# Side-chain replacements in a minibinder for an Lcl C-terminal domain

The starting design was a 63-residue minibinder that lay against its target, a gammaproteobacterial Lcl C-terminal domain-containing protein, using a helix and a strand.

Target sequence: MKKLITALALAAASQTAMAAQECSIDIAKSAPNSRYDYSAQGTVTDLKTGLTWMRCPVGMRWNTAQQACSGTADQVTWQSALLTAQQIRDESGNHALHNFAQKKQWRLPNIKELVALTEHACFGPAMNGTAFASGYTVETGDLKGYIWSNTPSGDGQGIMTFDSVNGEVYNYSHSAQNSTFSMLLVTDEQ

Starting design: KKRIIFESDDDDPMLYLLDFGDKYPIKKPFRIKREDGKVEVFDEDDNLLATGTGKRHDIEVNF

Modelled complex:
């Protein structure tokens, strides 16, 4: 009897390495754990800004028992992102995130609000790894960590995006490229 | 090269460069990257358009 092919199983096992957040011990944290006030319902309030964020990008689901996000983040066009945020706020609609954590006024952040989330000591993501742990580093492509803002570029031809992996800004043409990125929602609502 | 001092309450060079861009918009696609305690603005061809440095909010522009 010939032993035939366990090579397929070995090839599948080689894909388990996941990138983890990397932080410098020499740089003071700009977004430490103490900056965030956590809810059990899948939000954090940033005590520096007073803003409340969903911990999961849209498309993932908050799992209260696990205190983590499950599923996969949606990758959407900017027009679809704005429509989705509107549908979430719509009192006559039935979006699953309507009234999430008993808040009604979920919106796309502006680019400055996203940049304010930056943890300067870290990358992969360049955000607090506890507050946003399960939502923002899991996809290893450069563009999968990009987050839509509601801020047009100064030329009116692009939309500012936040690279959550590196804590950087890129303006993207929403009409020329049909680019798709993730949504992270924020509210001023207390 | 021009050097513009832009007053801002923000310590992050990224934030005050964004405030600067509100007053003096860059008219083409760009990236704002972090480099060694400063931020740098590149166009789509990787030409350096501007640099924001330090706590003094100095901005050097190349356009």
């Amino acid at each position: 009897m010939k032993k035939l092919i366990t090579a397929l199983a070995l090839a599948a096992a080689s894909q388990t390495a996941m990138a983890a957040q990397e932080c410098s011990i020499d740089i003071a944290k700009s977004a430490p754990n103490s900056r965030y006030d956590y809810s059990a319902q899948g939000t954090v309030t940033d005590l520096k800004t007073g803003l409340t964020w969903m911990r999961c990008p849209v498309g993932m689901r908050w799992n209260t028992a696990q205190q983590a996000c499950s599923g996969t983040a949606d990758q959407v066009t900017w027009q679809s992102a704005l429509l989705t945020a509107q549908q979430i706020r719509d009192e006559s609609g039935n979006h699953a995130l309507h009234n999430f954590a008993q808040k009604k006024q979920w919106r796309l952040p502006n680019i400055k609000e996203l940049v304010a989330l930056t943890e300067h000591a870290c990358f992969g993501p360049a955000m607090n790894g506890t507050a946003f742990a399960s939502g923002y580093t899991v996809e290893t492509g450069d563009l999968k960590g990009y987050i839509w803002s509601n801020t047009p570029s100064g030329d009116g031809q692009g939309i500012m995006t936040f690279d959550s992996v590196n804590g950087e800004v890129y303006n993207y043409s929403h009409s020329a490229q049909n680019s798709t990125f993730s949504m992270l929602l924020v509210t001023d609502e207390q | 090269k021009k050097r513009i001092i832009f007053e801002s309450d923000d310590d992050d060079p990224m934030l005050y460069l964004l405030d600067f861009g509100d007053k003096y918009p860059i008219k083409k696609p760009f990236r704002i990257k972090r480099e060694d305690g400063k931020v740098e603005v590149f166009d789509e061809d990787d030409n350096l358009l501007a640099t924001g440095t330090g706590k003094r909010h100095d901005i050097e522009v190349n356009f």

All structures and binding effects here were computed, not measured in a laboratory.

The binder's first helix set Met14, Leu15 and Leu18 against a target patch that included Ile111, Lys112 and Val115, while its Asp19 and Asp22 formed salt bridges with Lys112. Its second strand, Phe30 to Arg34, paired with the target strand from Gly167 to Asn171. Each round was compared with the reference, the best design up to that point.

## Round 1: L18M and K28A

The binder's Leu18 packed against the target's Ile111 and Lys112, and its loop residue Lys28 grazed Asp155 and Asn171. Placed in the reference, L18M and K28A shifted predicted binding very unfavorably. No reliable pose emerged, and neither replacement could be blamed alone.

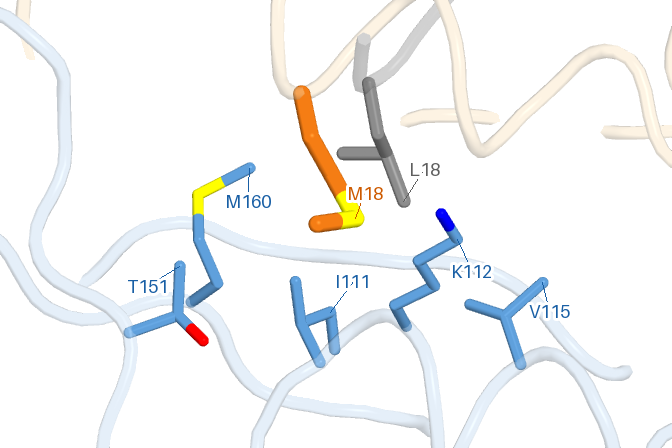
L18M near target Ile111, Lys112 and Val115, with the old side chain gray, the new one orange and target residues blue. These views use one predicted model apiece and draw its polar contacts as dashes; the discussion ignores those that don't recur across predictions.

## Round 2: L18R and R34A

L18R changed the same leucine, while R34A removed a side chain that hydrogen-bonded to the backbone of the target's Gly167. The bottom line was much poorer predicted binding, with no dependable placement. Either a charge beside the target's Ile111 and Lys112 or the lost hydrogen bond could have been responsible.

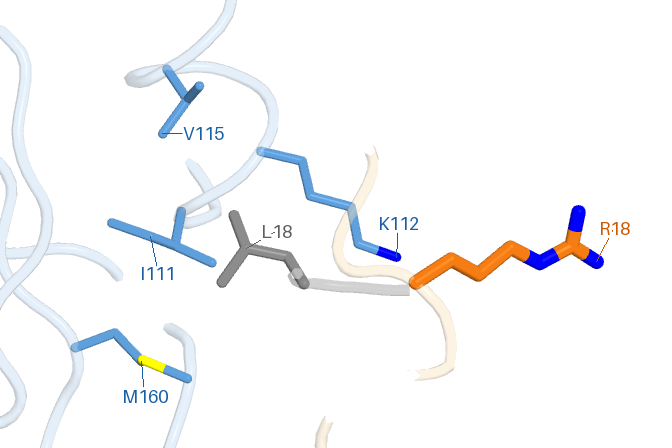
L18R overlaid on the reference pose, near target Ile111, Lys112 and Val115.

## Round 3: F30L

The binder's Phe30 rested on the target's Met160 and Asn171 and shared a backbone hydrogen bond with the latter. With F30L, modelled binding worsened sharply, and the pose became uncertain. Leucine stayed hydrophobic, so the broad aromatic face was probably what it lacked.

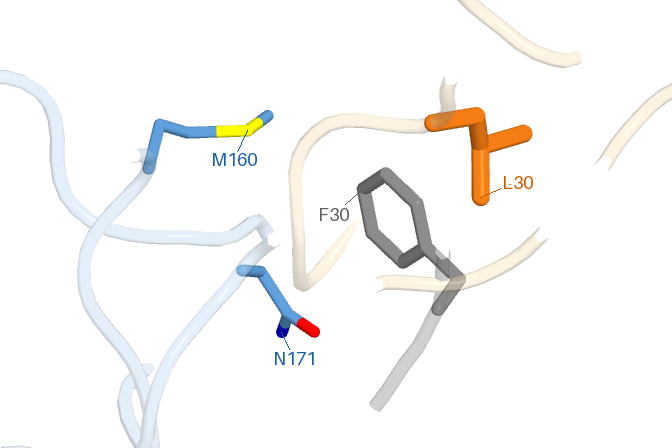
F30L overlaid on the reference pose, beside target Met160 and Asn171.

## Round 4: V39A

Val39, in the binder's third strand, had no steady target contact. The predicted change for V39A was an increase in binding, and it was carried forward. Ala39 made no steady contact either, but the binder's Arg34 gained packing on Thr118 and His120 and a hydrogen bond to the His120 backbone, while its Met14 left Val115 and Val169. The smaller side chain may have let the binder settle differently.

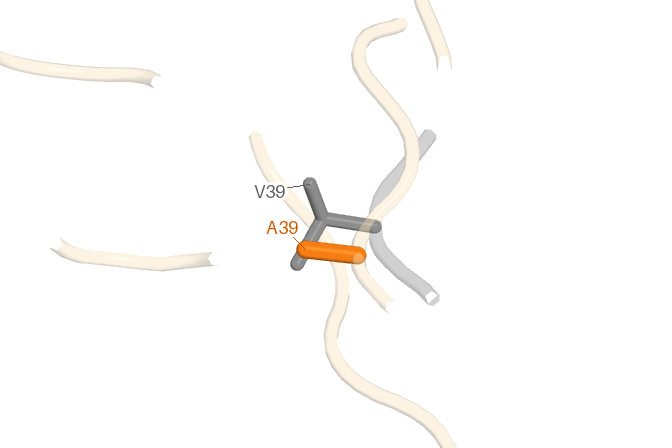
V39A, with no target residue close enough to draw.

## Round 5: R34K

The binder's Arg34 now lay against the target's Thr118, His120 and Gly167, hydrogen-bonding to the backbones of His120, Cys122 and Asn166. Relative to the reference, R34K lowered predicted affinity. Lys34 reached only His120. The binder's Met14 and Leu18 also lost contacts, although its Asp10 gained a salt bridge to Lys112. Charge alone seemed insufficient, since lysine lacks arginine's spread of hydrogen-bond donors.

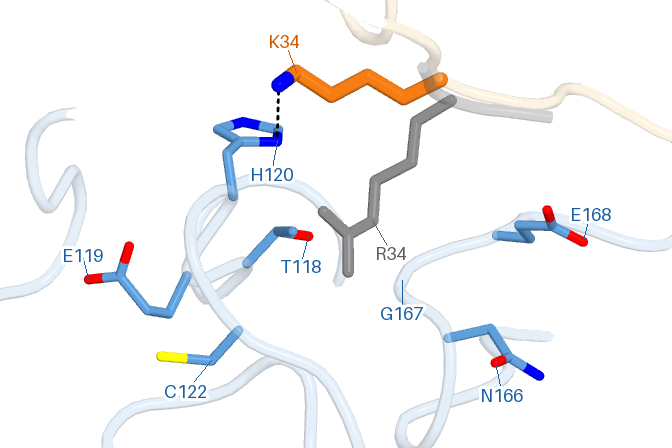
R34K near target Thr118, His120, Cys122, Asn166 and Gly167.

## Round 6: L18M and D22E

The binder's Leu18 touched the target's Ile111, Lys112 and Val115, and its Asp22 paired with Lys112. Together, L18M and D22E moved computed binding far in the unfavorable direction. Met18 packed on Ile111 and Met160 instead, and Glu22 held no steady contact. A salt bridge from the binder's Asp10 to Lys112 evidently did not compensate, though the cost could not be divided between the replacements.

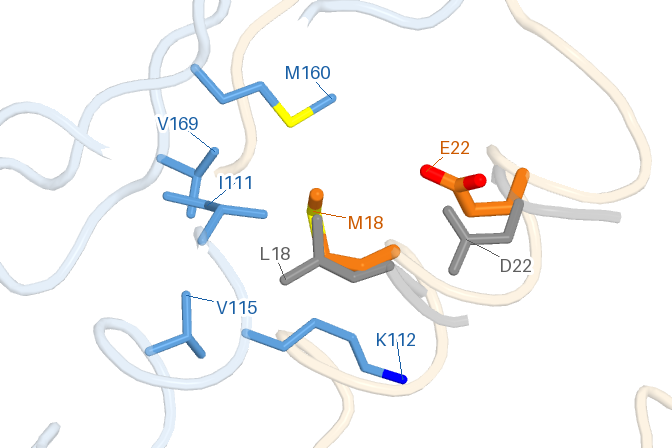
L18M and D22E near target Ile111, Lys112, Val115 and Met160.

## Round 7: D43G and D46M

Neither of these binder loop aspartates had a steady hold on the target. The net result of D43G and D46M was far poorer predicted binding, without a trustworthy pose. The contacts did not explain this, though the loop's shape may have suffered.

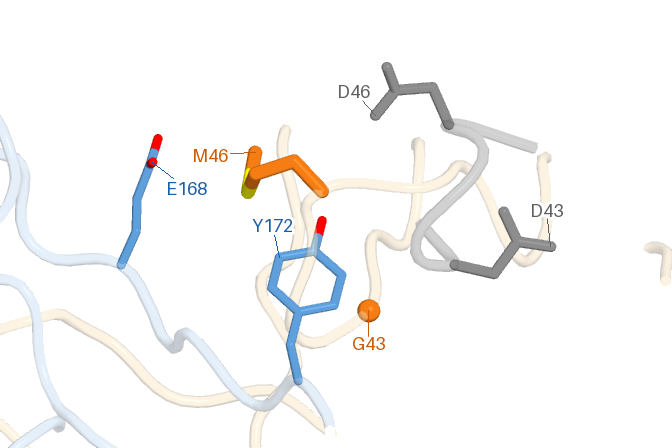
D43G and D46M overlaid on the reference pose, with target Glu168 and Tyr172.

## Round 8: D10E

In the reference, the binder's loop residue Asp10 made no lasting target contact. With D10E, modelled binding improved, and the replacement was kept. Glu10 formed a salt bridge with the target's Lys112, probably because an extra methylene put the carboxylate within easier reach.

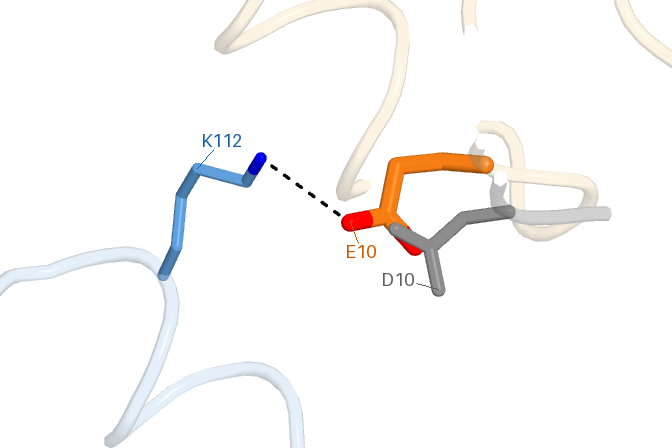
D10E beside target Lys112.

## Round 9: L18I

The binder's Leu18 still covered the target's Ile111, Lys112 and Val115. For L18I, the computed change was a large decrease in binding, and no convincing pose remained. Isoleucine matches leucine in size but branches nearer the backbone, which may have spoiled the fit or strained the helix.

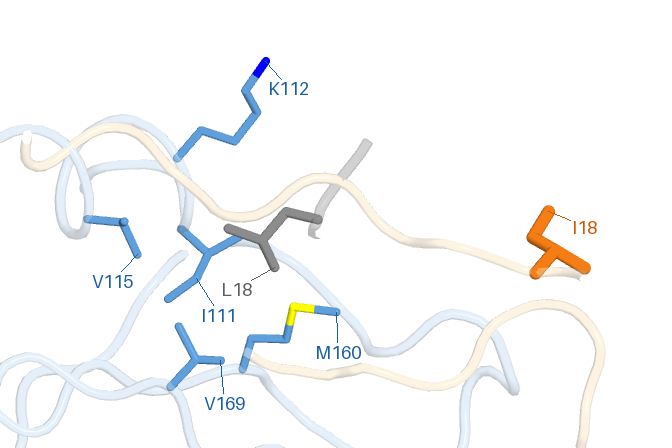
L18I overlaid on the reference pose, near target Ile111, Lys112 and Val115.

## Round 10: P29L

Pro29, just before the binder's second strand, packed on the target's Ser173. Against the reference, P29L greatly lowered predicted affinity and left the placement unresolved. Proline's rigid ring may have steered the loop into the strand pairing.

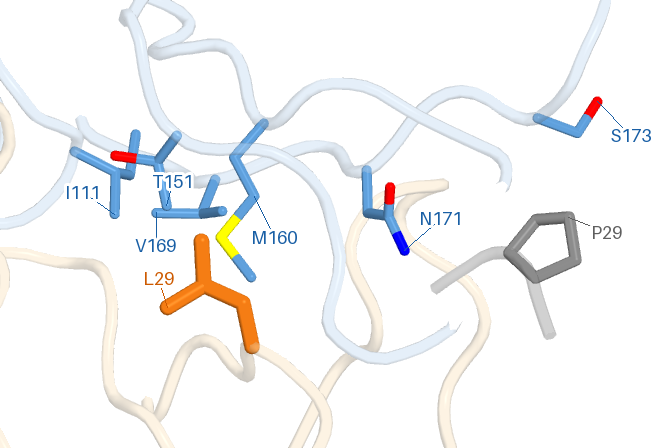
P29L overlaid on the reference pose, near target Met160, Asn171 and Ser173.

## Round 11: R34Y

The binder's Arg34 still hydrogen-bonded to the target backbone around His120. Introducing R34Y shifted predicted binding strongly for the worse, with no reliable pose. Like lysine, tyrosine probably could not reproduce those bonds, and it was also rigid and uncharged.

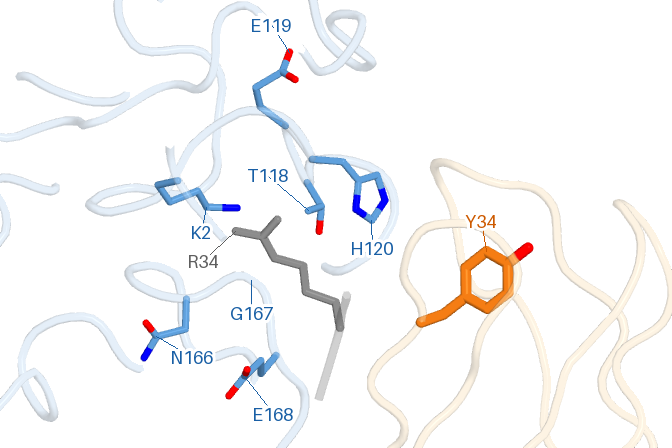
R34Y overlaid on the reference pose, near target Thr118, His120, Asn166 and Gly167.

## Round 12: M14L and K27L

The binder's Met14 leaned on the target's Glu168, and its Lys27 brushed Asp155. The upshot of M14L and K27L was much poorer modelled binding and an uncertain pose. Branching at position 14 or the lost charge near Asp155 might have been the cause.

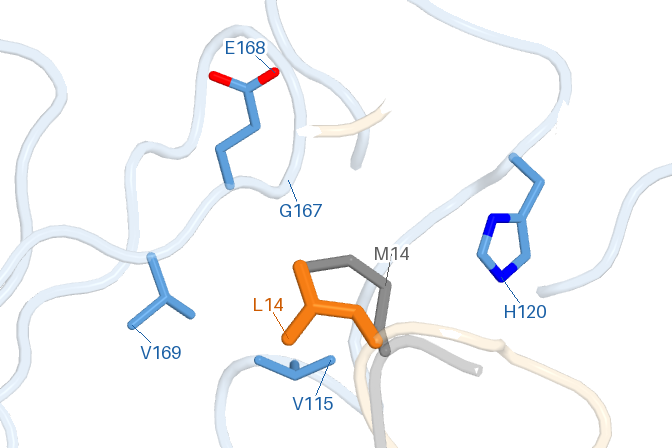
M14L near target Val115, Glu168 and Val169.

## Round 13: I32R

The binder's Ile32 packed on the target's Val169 and paired with it backbone to backbone. With I32R, predicted binding worsened greatly, leaving no credible placement. A long, charged side chain was likely ill suited to this nonpolar contact.

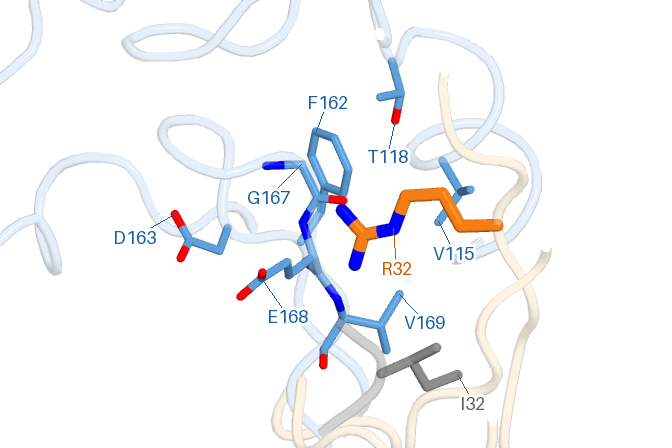
I32R overlaid on the reference pose, near target Val115, Phe162 and Val169.

## Round 14: G21L and F30Y

Gly21, in the binder's first helix, had no steady target contact, while Phe30 lay on the target's Met160 and Asn171. The computed change for G21L and F30Y was an increase in binding, and both were retained. Tyr30 preserved the phenylalanine's contacts, and Leu21 skimmed Gly154. Elsewhere, the binder's Met14 traded Glu168 for Val115, Pro25 gained Asp155, Asp12 lost its hydrogen bond to His120, and Leu18 left Lys112. Leucine may have steadied the helix while tyrosine kept the aromatic face, but neither was tested alone.

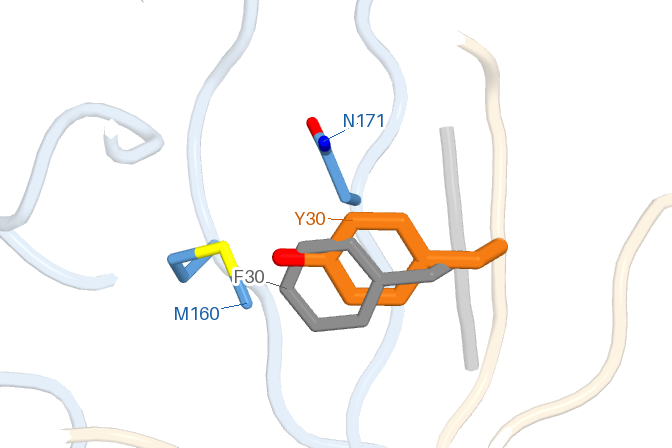
F30Y beside target Met160 and Asn171.

## Round 15: L17M, K23L, E35V and D58E

The binder's Leu17 and Lys23 sat in its first helix, and Glu35 and Asp58 in strands, all without steady target contacts. Compared with the reference, L17M, K23L, E35V and D58E raised predicted affinity and were carried forward. None gained a steady contact, and the binder's Met14 lost Val115, so the contacts left the improvement unexplained.

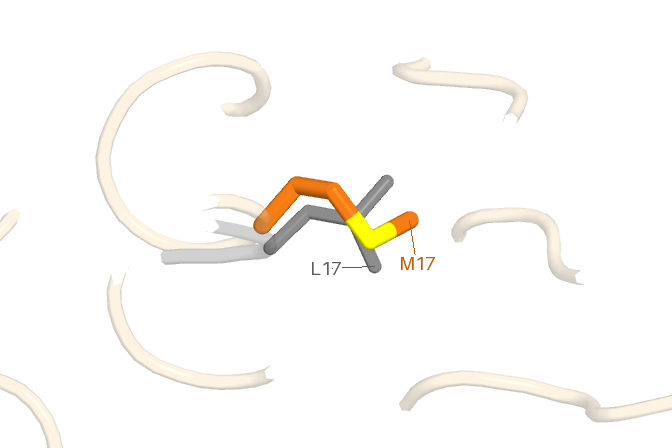
L17M, with no target residue close enough to draw.

## The final design

The best design combined V39A, D10E, G21L, F30Y, L17M, K23L, E35V and D58E. It was predicted to bind far better than the start, with a confidently modelled interface.

Final sequence: KKRIIFESDEDDPMLYMLDFLDLYPIKKPYRIKRVDGKAEVFDEDDNLLATGTGKRHEIEVNF

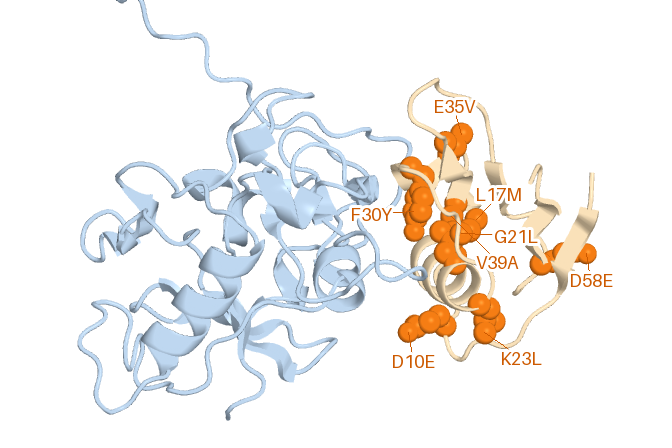
The final complex, with the target pale blue, the binder pale orange and side chains that differ from the start as orange spheres.

## What the predictions favored

On the helix side, the predictions favored acidic binder residues around the target's Lys112, with glutamate preferred at position 10 and Asp19 supplying another salt bridge. Leu15 covered Lys112 and Val115, and Leu18 covered Ile111. Isoleucine at 18 was disfavored, as were methionine and arginine, though those were tried only alongside other replacements.

Along the target strand, the predictions favored backbone pairing with Val169 and Asn171, an aromatic ring at binder position 30 over Met160, nonpolar Ile32 on Val169, and Arg34 by His120. The binder's Pro29 was worth preserving, and its Arg31 added an untested salt bridge to Glu168. Replacements to avoid included leucine at 29 or 30, arginine at 32, and lysine or tyrosine at 34. Positions outside the interface moved predicted binding in both directions, so they could not be treated as free to change.